Side-chain changes in a minibinder against a cupin domain

The target was a cupin type-2 domain-containing protein from Dikarya.

Target sequence: MSTFLPPPRVVITGHKTDGTSVFTADKTSKPFKPLGQTGTSFNSIHSSPSFPVSNTTPIRDLSTTLPKCPQNGVLFYTTDFAPYSSAPMHRTTTVDYTVILSGEVVVQLDGGMEKVLKAGECIVQRGTNHVWENRTGEWCRAVFVMVASKEIELADGTMLVETQSNGTN

Starting binder sequence: EEESEEEEEEENEEIVDEMAEKLKKILKAQGMKVDEKKLEKAKEKTAKDLMKNPGMTLDFIKEYLFYYMFLIS

This is the structural model for those sequences.
């Protein structure tokens, strides 16, 4: 059976009051496992609620948080996609810079086209409707930097909006 | 046939309700608070997906519920 991936080591830098550059953290991330021990897990590493990013604001502990990008900011996290895992088709209003670190994962777009991404391969996801699907019996780790983006407006004025829970729209 | 379609929809809703209860137990064990309003919307969307793809596994249903509730607002 598949072997769990070790949690990433996270090193953080900062400054003393006199401006000297220092290391302020060196720790093993704590995986957040909202789907149980055998399900997909997340390691949210750092986030900023706005730009420009502050390098002096105290860093919030993200160890029990879900990977949601702030509306005007950035989120840096990893996902360990469980073997044979999937998610529903969705769009976020972000640009996502993603590198596959281990294993492989399928990205499927709403036009029916898909690509397999393997360790070392990158994707720049520009606010597209997509599914991440691990079709293998091995764990896949990907790193994500999600950056809040402008909404996409089509020539006819249609806005491609972030996917929402449907009720009455 | 309309009766057959309504019967299948009810069965799918029951499956989704069962998986939602299981997911709630997992989430509470992880210290997460479950927003019942978001859960009901997630159940509705997941049931629609199950109608479109009746081959969804129970694990997929659980993942879809989680995703709709927490990662799609």
């Amino acid at each position: 059976m598949s072997t769990f991936l070790p949690p990433p080591r996270v090193v953080i830098t900062g400054h003393k009051t006199d401006g000297t550059s220092v290391f302020t953290a060196d720790k093993t991330s704590k995986p957040f496992k909202p789907l149980g021990q055998t399900g997909t897990s997340f390691n949210s590493i750092h986030s900023s609620p706005s730009f420009p990013v502050s390098n002096t604001t105290p860093i919030r502990d993200l160890s029990t948080t879900l990977p949601k990008c702030p509306q005007n900011g950035v989120l840096f996290y990893t996902t360990d996609f469980a073997p044979y895992s999937s998610a529903p088709m969705h769009r976020t209003t972000t640009v996502d810079y993603t590198v596959i670190l281990s294993g492989e994962v399928v990205v499927q777009l709403d036009g029916g086209m898909e690509k397999v991404l393997k360790a070392g391969e990158c994707i720049v996801q520009r606010g597209t409707n997509h599914v991440w699907e691990n079709r293998t019996g091995e764990w896949c780790r990907a790193v994500f930097v999600m950056v809040a983006s402008k909404e996409i407006e089509l020539a006819d004025g249609t806005m491609l909006v972030e996917t929402q829970s449907n009720g009455t729209n | 046939e309309e009766e057959s379609e309504e019967e299948e929809e009810e069965e799918n809703e029951e499956i989704v309700d069962e998986m939602a209860e299981k997911l709630k137990k997992i989430l509470k064990a992880q210290g997460m608070k479950v927003d019942e309003k978001k859960l009901e919307k997630a159940k509705e969307k997941t049931a629609k997906d199950l109608m479109k793809n009746p081959g969804m596994t129970l694990d997929f249903i659980k993942e879809y519920l989680f995703y709709y509730m927490f990662l799609i607002s």

None of these binders was made or assayed, so every structure and every effect on binding is a prediction.

The first variant carried F66Q. In the starting binder, F66 of the third helix lay against target residues P34, L35, F42 and L66. The change was predicted to be strongly deleterious. The binder could no longer be placed reliably on the target, probably because a polar amide is a poor substitute for a phenyl ring among nonpolar side chains.

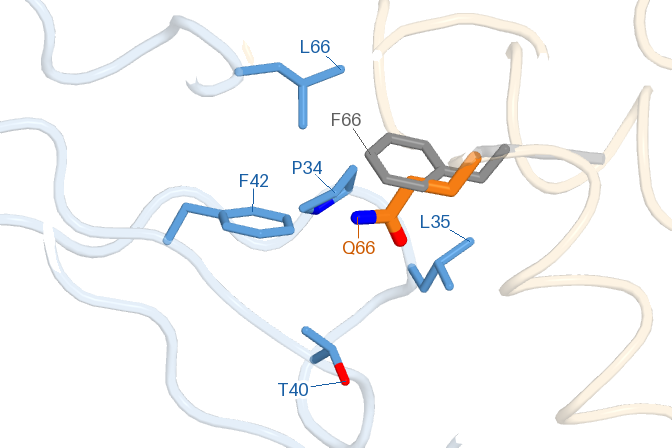
F66Q near target P34, L35, F42 and L66, with the old side chain gray, the new one orange and target residues blue. Only one of the repeated predictions is pictured each time, with dashes for its possible hydrogen bonds; the text follows the consensus of the predictions, so the two can differ.

The next variant combined L27K, at a first-helix leucine that touched target P34, with F66W in the same nonpolar patch. It was predicted to bind far worse, and its position on the target was uncertain. The lysine may have brought charge to an oily surface, or the tryptophan may have been too large, but the effects could not be separated.

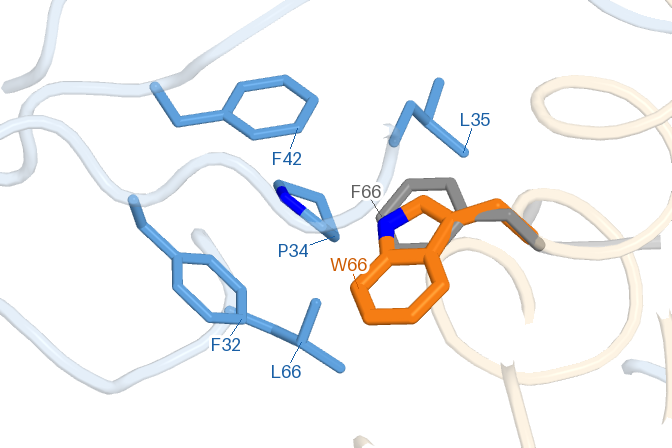
F66W with target F32, P34, L35, F42 and L66.

S73N changed the binder's last residue, a serine that only grazed target K68 and Q164. This was predicted to be neutral. The asparagine lay near target Y77, H90 and W132 but made only faint contact, which suggested that the tail was too loosely held in this parent sequence for the side chain to matter.

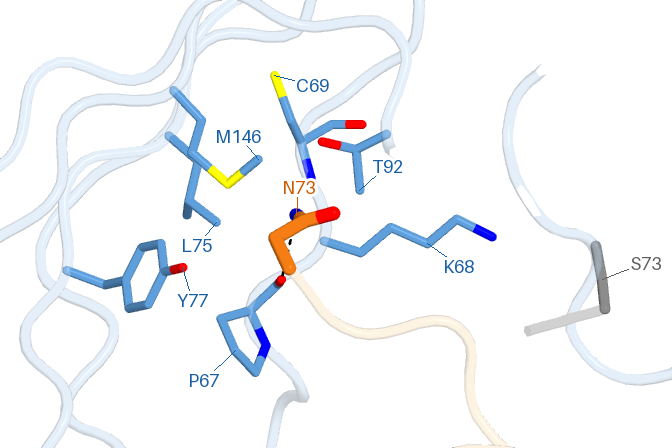
S73N near target P67, K68 and Y77, with the old binder laid onto the new pose.

In the binder's first helix, I26 rested on target L35 and G36. Shortening it with I26V was predicted to be harmless. Valine kept the contact with L35 and gave up the one with G36, which apparently contributed little. The starting design remained the parent sequence.

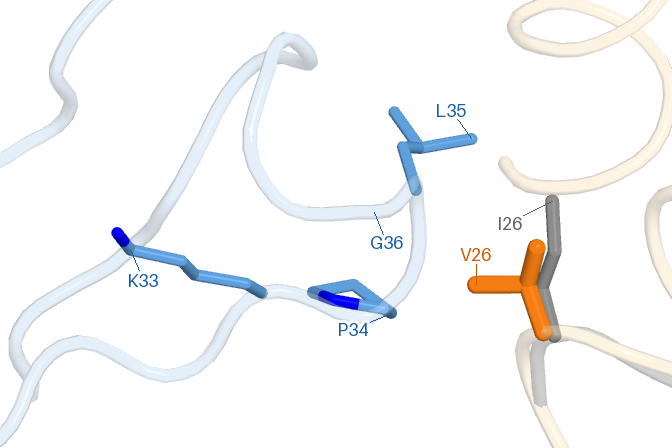
I26V beside target K33, P34, L35 and G36.

F66I put an aliphatic side chain in place of the binder ring that met target P34, L35, F42 and L66. The variant was predicted to bind much worse, and no dependable arrangement of the complex emerged. Since isoleucine is also hydrophobic, the site seemed to require the size or flat shape of phenylalanine as well.

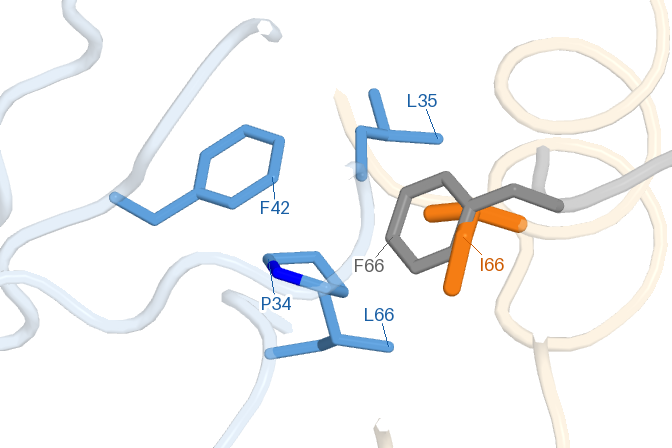
F66I with target P34, L35, F42 and L66.

I26N was then paired with K45L. Binder I26 touched target L35 and G36, while K45, in the second helix, lay against target S165 and hydrogen-bonded to the backbone of Q164. Together the changes were predicted to be neutral. The asparagine only brushed the target, the leucine met target N166, and binder F70 lost a backbone hydrogen bond to target K68. Neither original side chain appeared essential, but the pair was not kept.

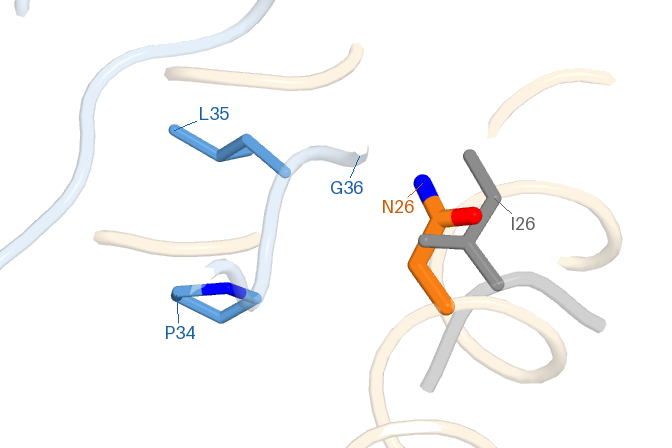
I26N beside target P34, L35 and G36.

Another variant joined E13K, at a first-helix position with no steady target contact, to L71P, at a tail leucine that touched target P67. It was predicted to bind far better and became the parent sequence. Binder K13 also made no steady contact, but P71 now lay against target T163 and S165. Binder K38 gained a hydrogen bond to S165 and contact with G167, while the F70 bond to target K68 was lost. Proline restricts the backbone and may have set the tail in a favorable path, although a contribution from E13K could not be excluded.

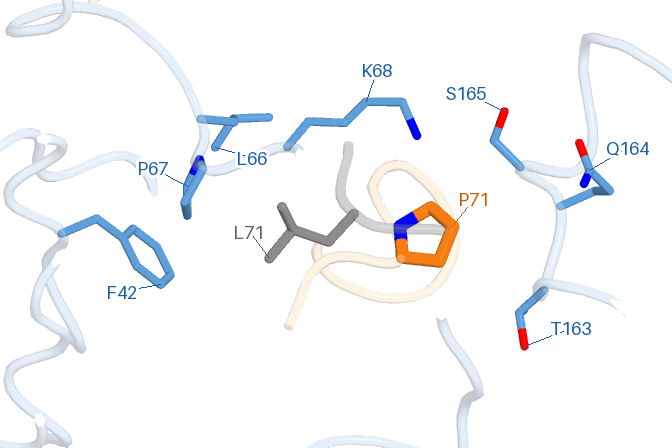
L71P among target L66, P67, T163, Q164 and S165.

In this parent sequence, Q30 of the first helix touched target F32 and K33 and hydrogen-bonded to the K33 backbone. Q30F was predicted to be very harmful. The ring reached the same residues but could not form the bond, and binder I26 came away from target L35 and G36. The site probably suited a slender polar side chain better than a bulky ring.

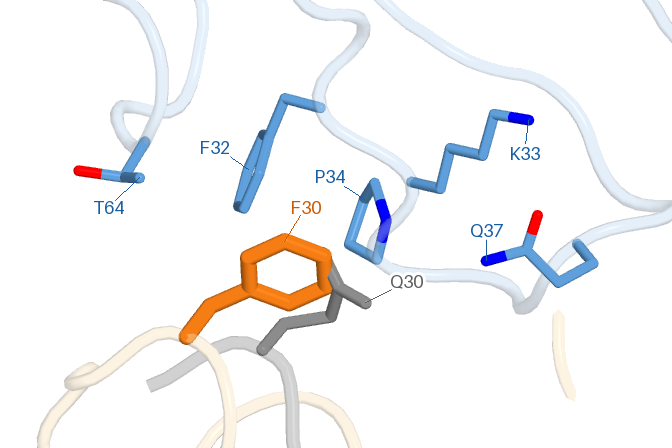
Q30F with target F32, K33 and P34.

F66V placed a small, branched residue at the binder position that contacted target P34, L35, F42 and L66. The effect was predicted to be severely deleterious. Valine still touched P34 and L35 but fell short of F42 and L66. Binder I26 lost its contacts and K38 its hydrogen bond, and new contacts elsewhere did not compensate. As with isoleucine, the side chain seemed unable to fill the space left by the ring.

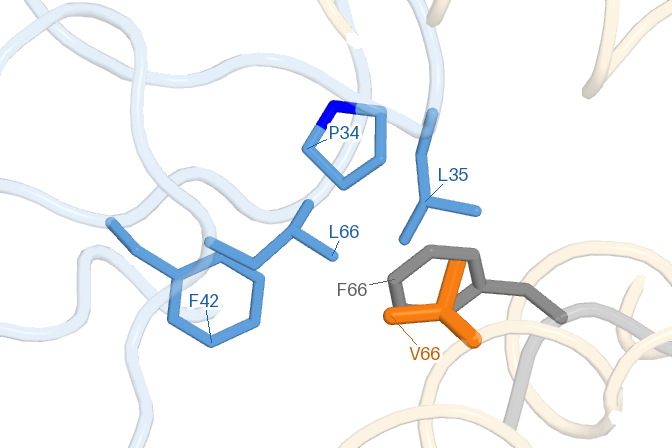
F66V with target P34, L35, F42 and L66.

K38W replaced the second-helix lysine that hydrogen-bonded to target S165 and touched G167. This variant was predicted to bind much worse. Tryptophan lay along target Q164, S165 and N166 without that bond. The binder backbone gained bonds to N166, but binder Q30 lost its hold on target K33. A large ring on this polar loop may have shifted the binder at the expense of more distant contacts.

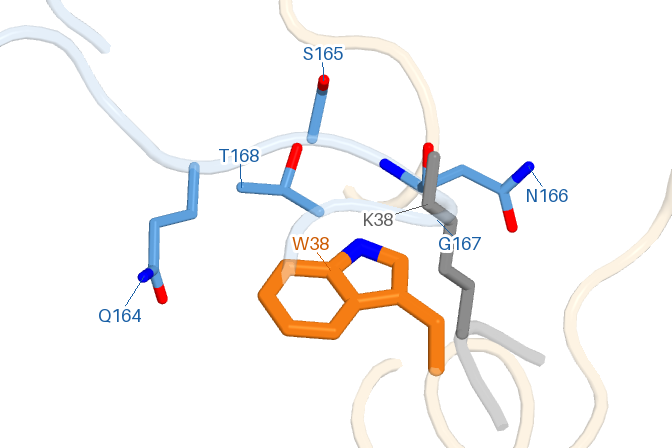
K38W along the target loop from Q164 to T168.

S73N was next made in the parent sequence containing K13 and P71. Here binder S73 hydrogen-bonded to target Y77, and its backbone bonded to target H90, H130 and W132. The change was predicted to be beneficial and was carried forward. Asparagine preserved those bonds, added one to target T79 and touched target F42, which binder F66 no longer contacted. With the tail already seated, the longer amide could probably reach a partner that serine could not, which would explain why the same change had been neutral earlier.

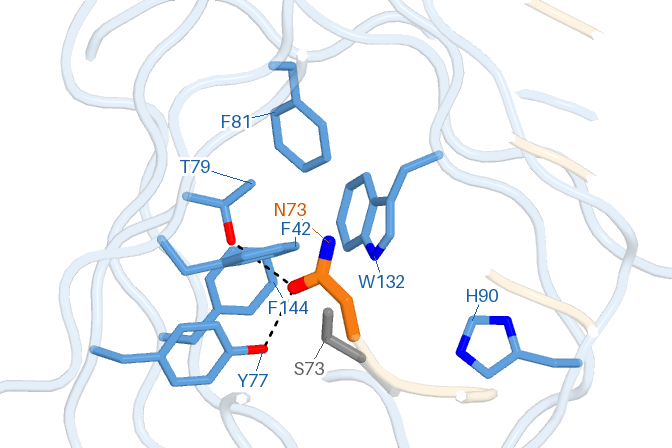
S73N among target F42, Y77, T79, H90 and W132.

F66R and Y68M were introduced together in the third helix, where binder F66 touched target P34, L35 and L66, and binder Y68 touched target P88. The combination was predicted to be highly deleterious and left the binding arrangement unresolved. A charged arginine in the nonpolar patch was a likely cause, given the other replacements of F66, but the effect of Y68M alone remained unknown.

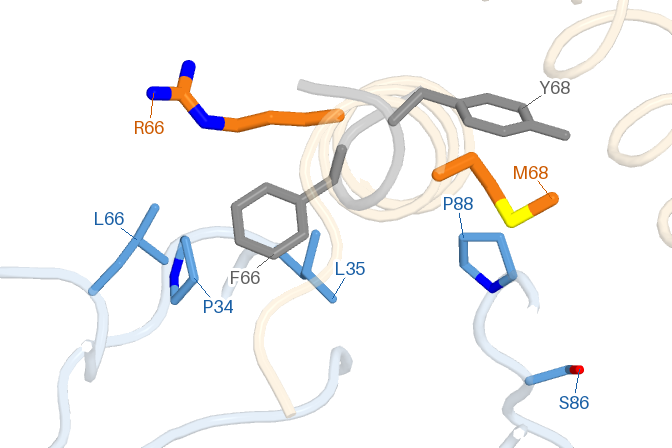
F66R and Y68M with target P34, L35, L66, S86 and P88.

Binder Y64 and Y67, a helical turn apart, both lay against target A87 and P88. The variant with Y64H and Y67F was predicted to bind worse. Both new rings kept those contacts and F67 also reached target F42, while binder I26 and Q30 lost contact with target G36 and F32, respectively. The smaller, more polar histidine may have covered the site less well, or the Y67 hydroxyl may have mattered; the contacts gave no clear answer.

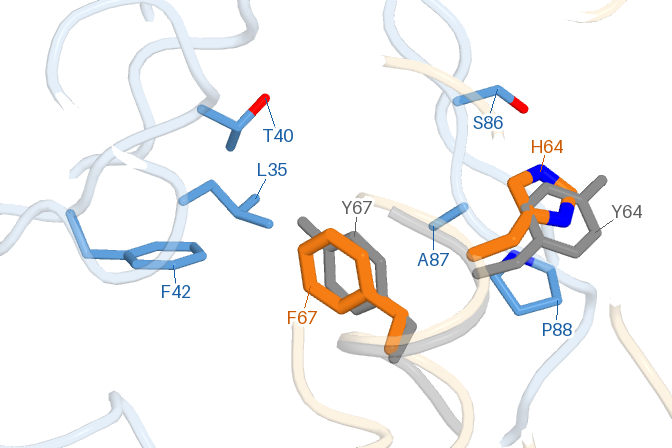
Y64H and Y67F near target F42, S86, A87 and P88.

I26E and P71Y altered the binder isoleucine on target L35 and G36 and the proline on target T163, Q164 and S165. The pair was predicted to be very harmful, and the complex could not be modelled with confidence. A carboxylate beside a leucine and the loss of proline's constraint on the tail were both plausible causes.

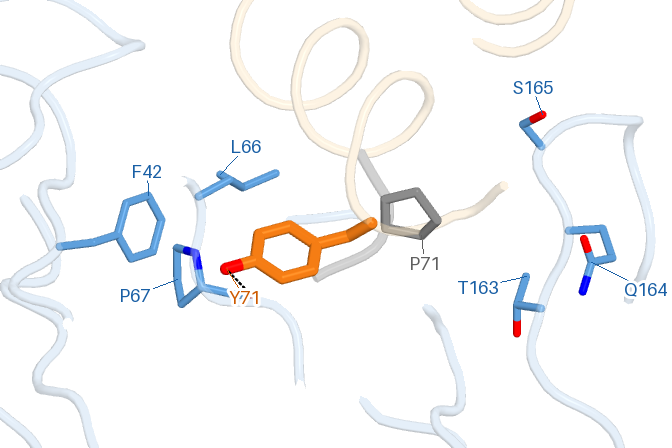
P71Y with target L66, P67, T163, Q164 and S165.

F60L and Y64F changed third-helix residues that touched the same target loop, binder F60 at S86 and binder Y64 at A87 and P88. They were predicted to be helpful, and this variant became the parent sequence. Leucine kept the contact with S86, while F64 now touched S86 as well as A87 and P88. Less bulk at position 60 or loss of the hydroxyl at 64 may have let the helix settle closer, though neither change was tried alone.

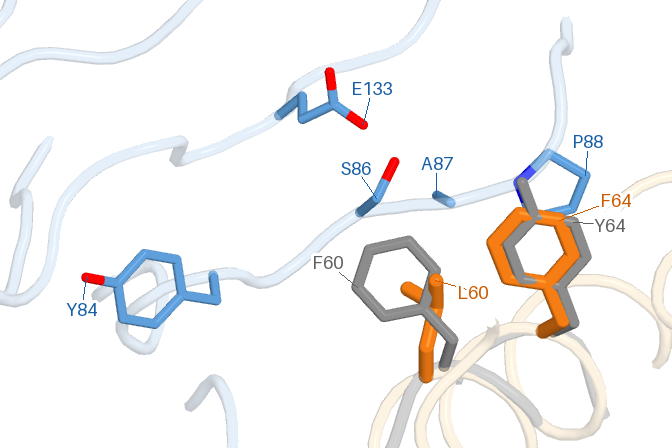
F60L and Y64F beside target Y84, S86, A87 and P88.

I26N was then combined with M32V. Binder I26 contacted target L35 and G36, and binder M32, in the loop after the first helix, contacted target F32 and L66. The variant was predicted to bind about as well as the parent sequence and was not retained. Asparagine again made only slight contact, and valine touched F32 alone. Binder Q30 bonded to the target K33 backbone, and binder E63 traded its bond to target S86 for bonds to T40, which may have offset the losses.

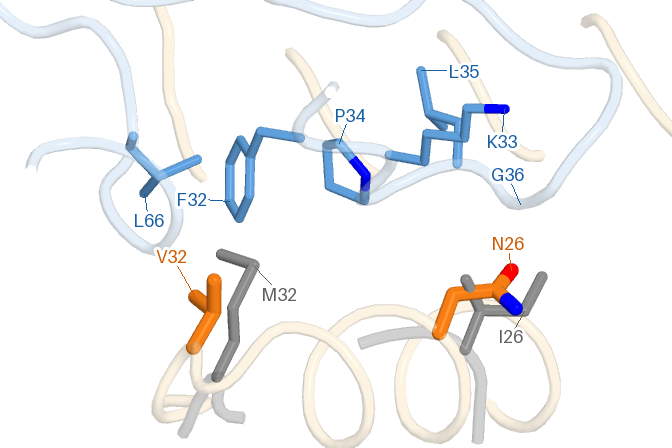
I26N and M32V with target F32, P34, L35, G36 and L66.

P71F replaced the tail proline that rested on target T163, Q164 and S165. It was predicted to be deleterious. Phenylalanine lay instead against target L66, P67 and K68, the backbone bond from binder F70 to K68 returned, and binder K38 lost target S165. This resembled the arrangement with leucine at position 71 and supported the inference that proline steered the tail toward a better site.

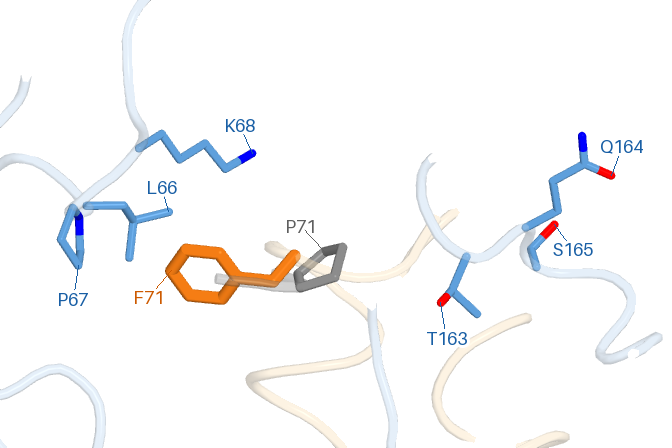
P71F with target L66, P67, K68, T163, Q164 and S165.

The best design overall carried E13K, F60L, Y64F, L71P and S73N. It had a confidently modelled interface and was predicted to bind far better than the starting binder.

Final binder sequence: EEESEEEEEEENKEIVDEMAEKLKKILKAQGMKVDEKKLEKAKEKTAKDLMKNPGMTLDLIKEFLFYYMFPIN

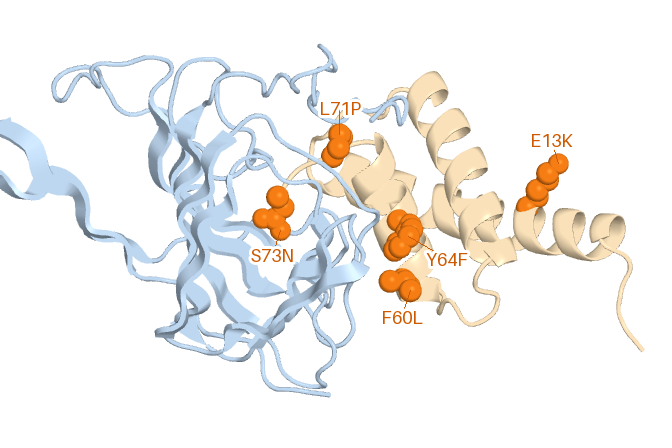
The final complex, with the target pale blue, the binder pale orange and the side chains that differ from the start as orange spheres.

The predictions favored a binder with phenylalanine at position 66, against the nonpolar target patch of P34, L35 and L66. Every variant that replaced it, whether with a polar, charged, aliphatic or larger aromatic residue, was predicted to bind far worse. Along target S86 to P88, they favored leucine at 60 together with phenylalanine at 64, with the tyrosines at 67 and 68 retained. In the tail, they favored proline at 71 against target T163 to S165 and, once the tail was seated, asparagine at 73 to hydrogen-bond with target Y77 and T79.

At the margins, the predictions favored flexible polar side chains, with glutamine at 30 beside target K33 and lysine at 38 bonding to target S165. Aromatic rings at 30, 38 and 71 were changes to avoid. Binder positions 26, 32 and 45 appeared more forgiving, although the variant that included an acidic residue at 26 was predicted to bind much worse.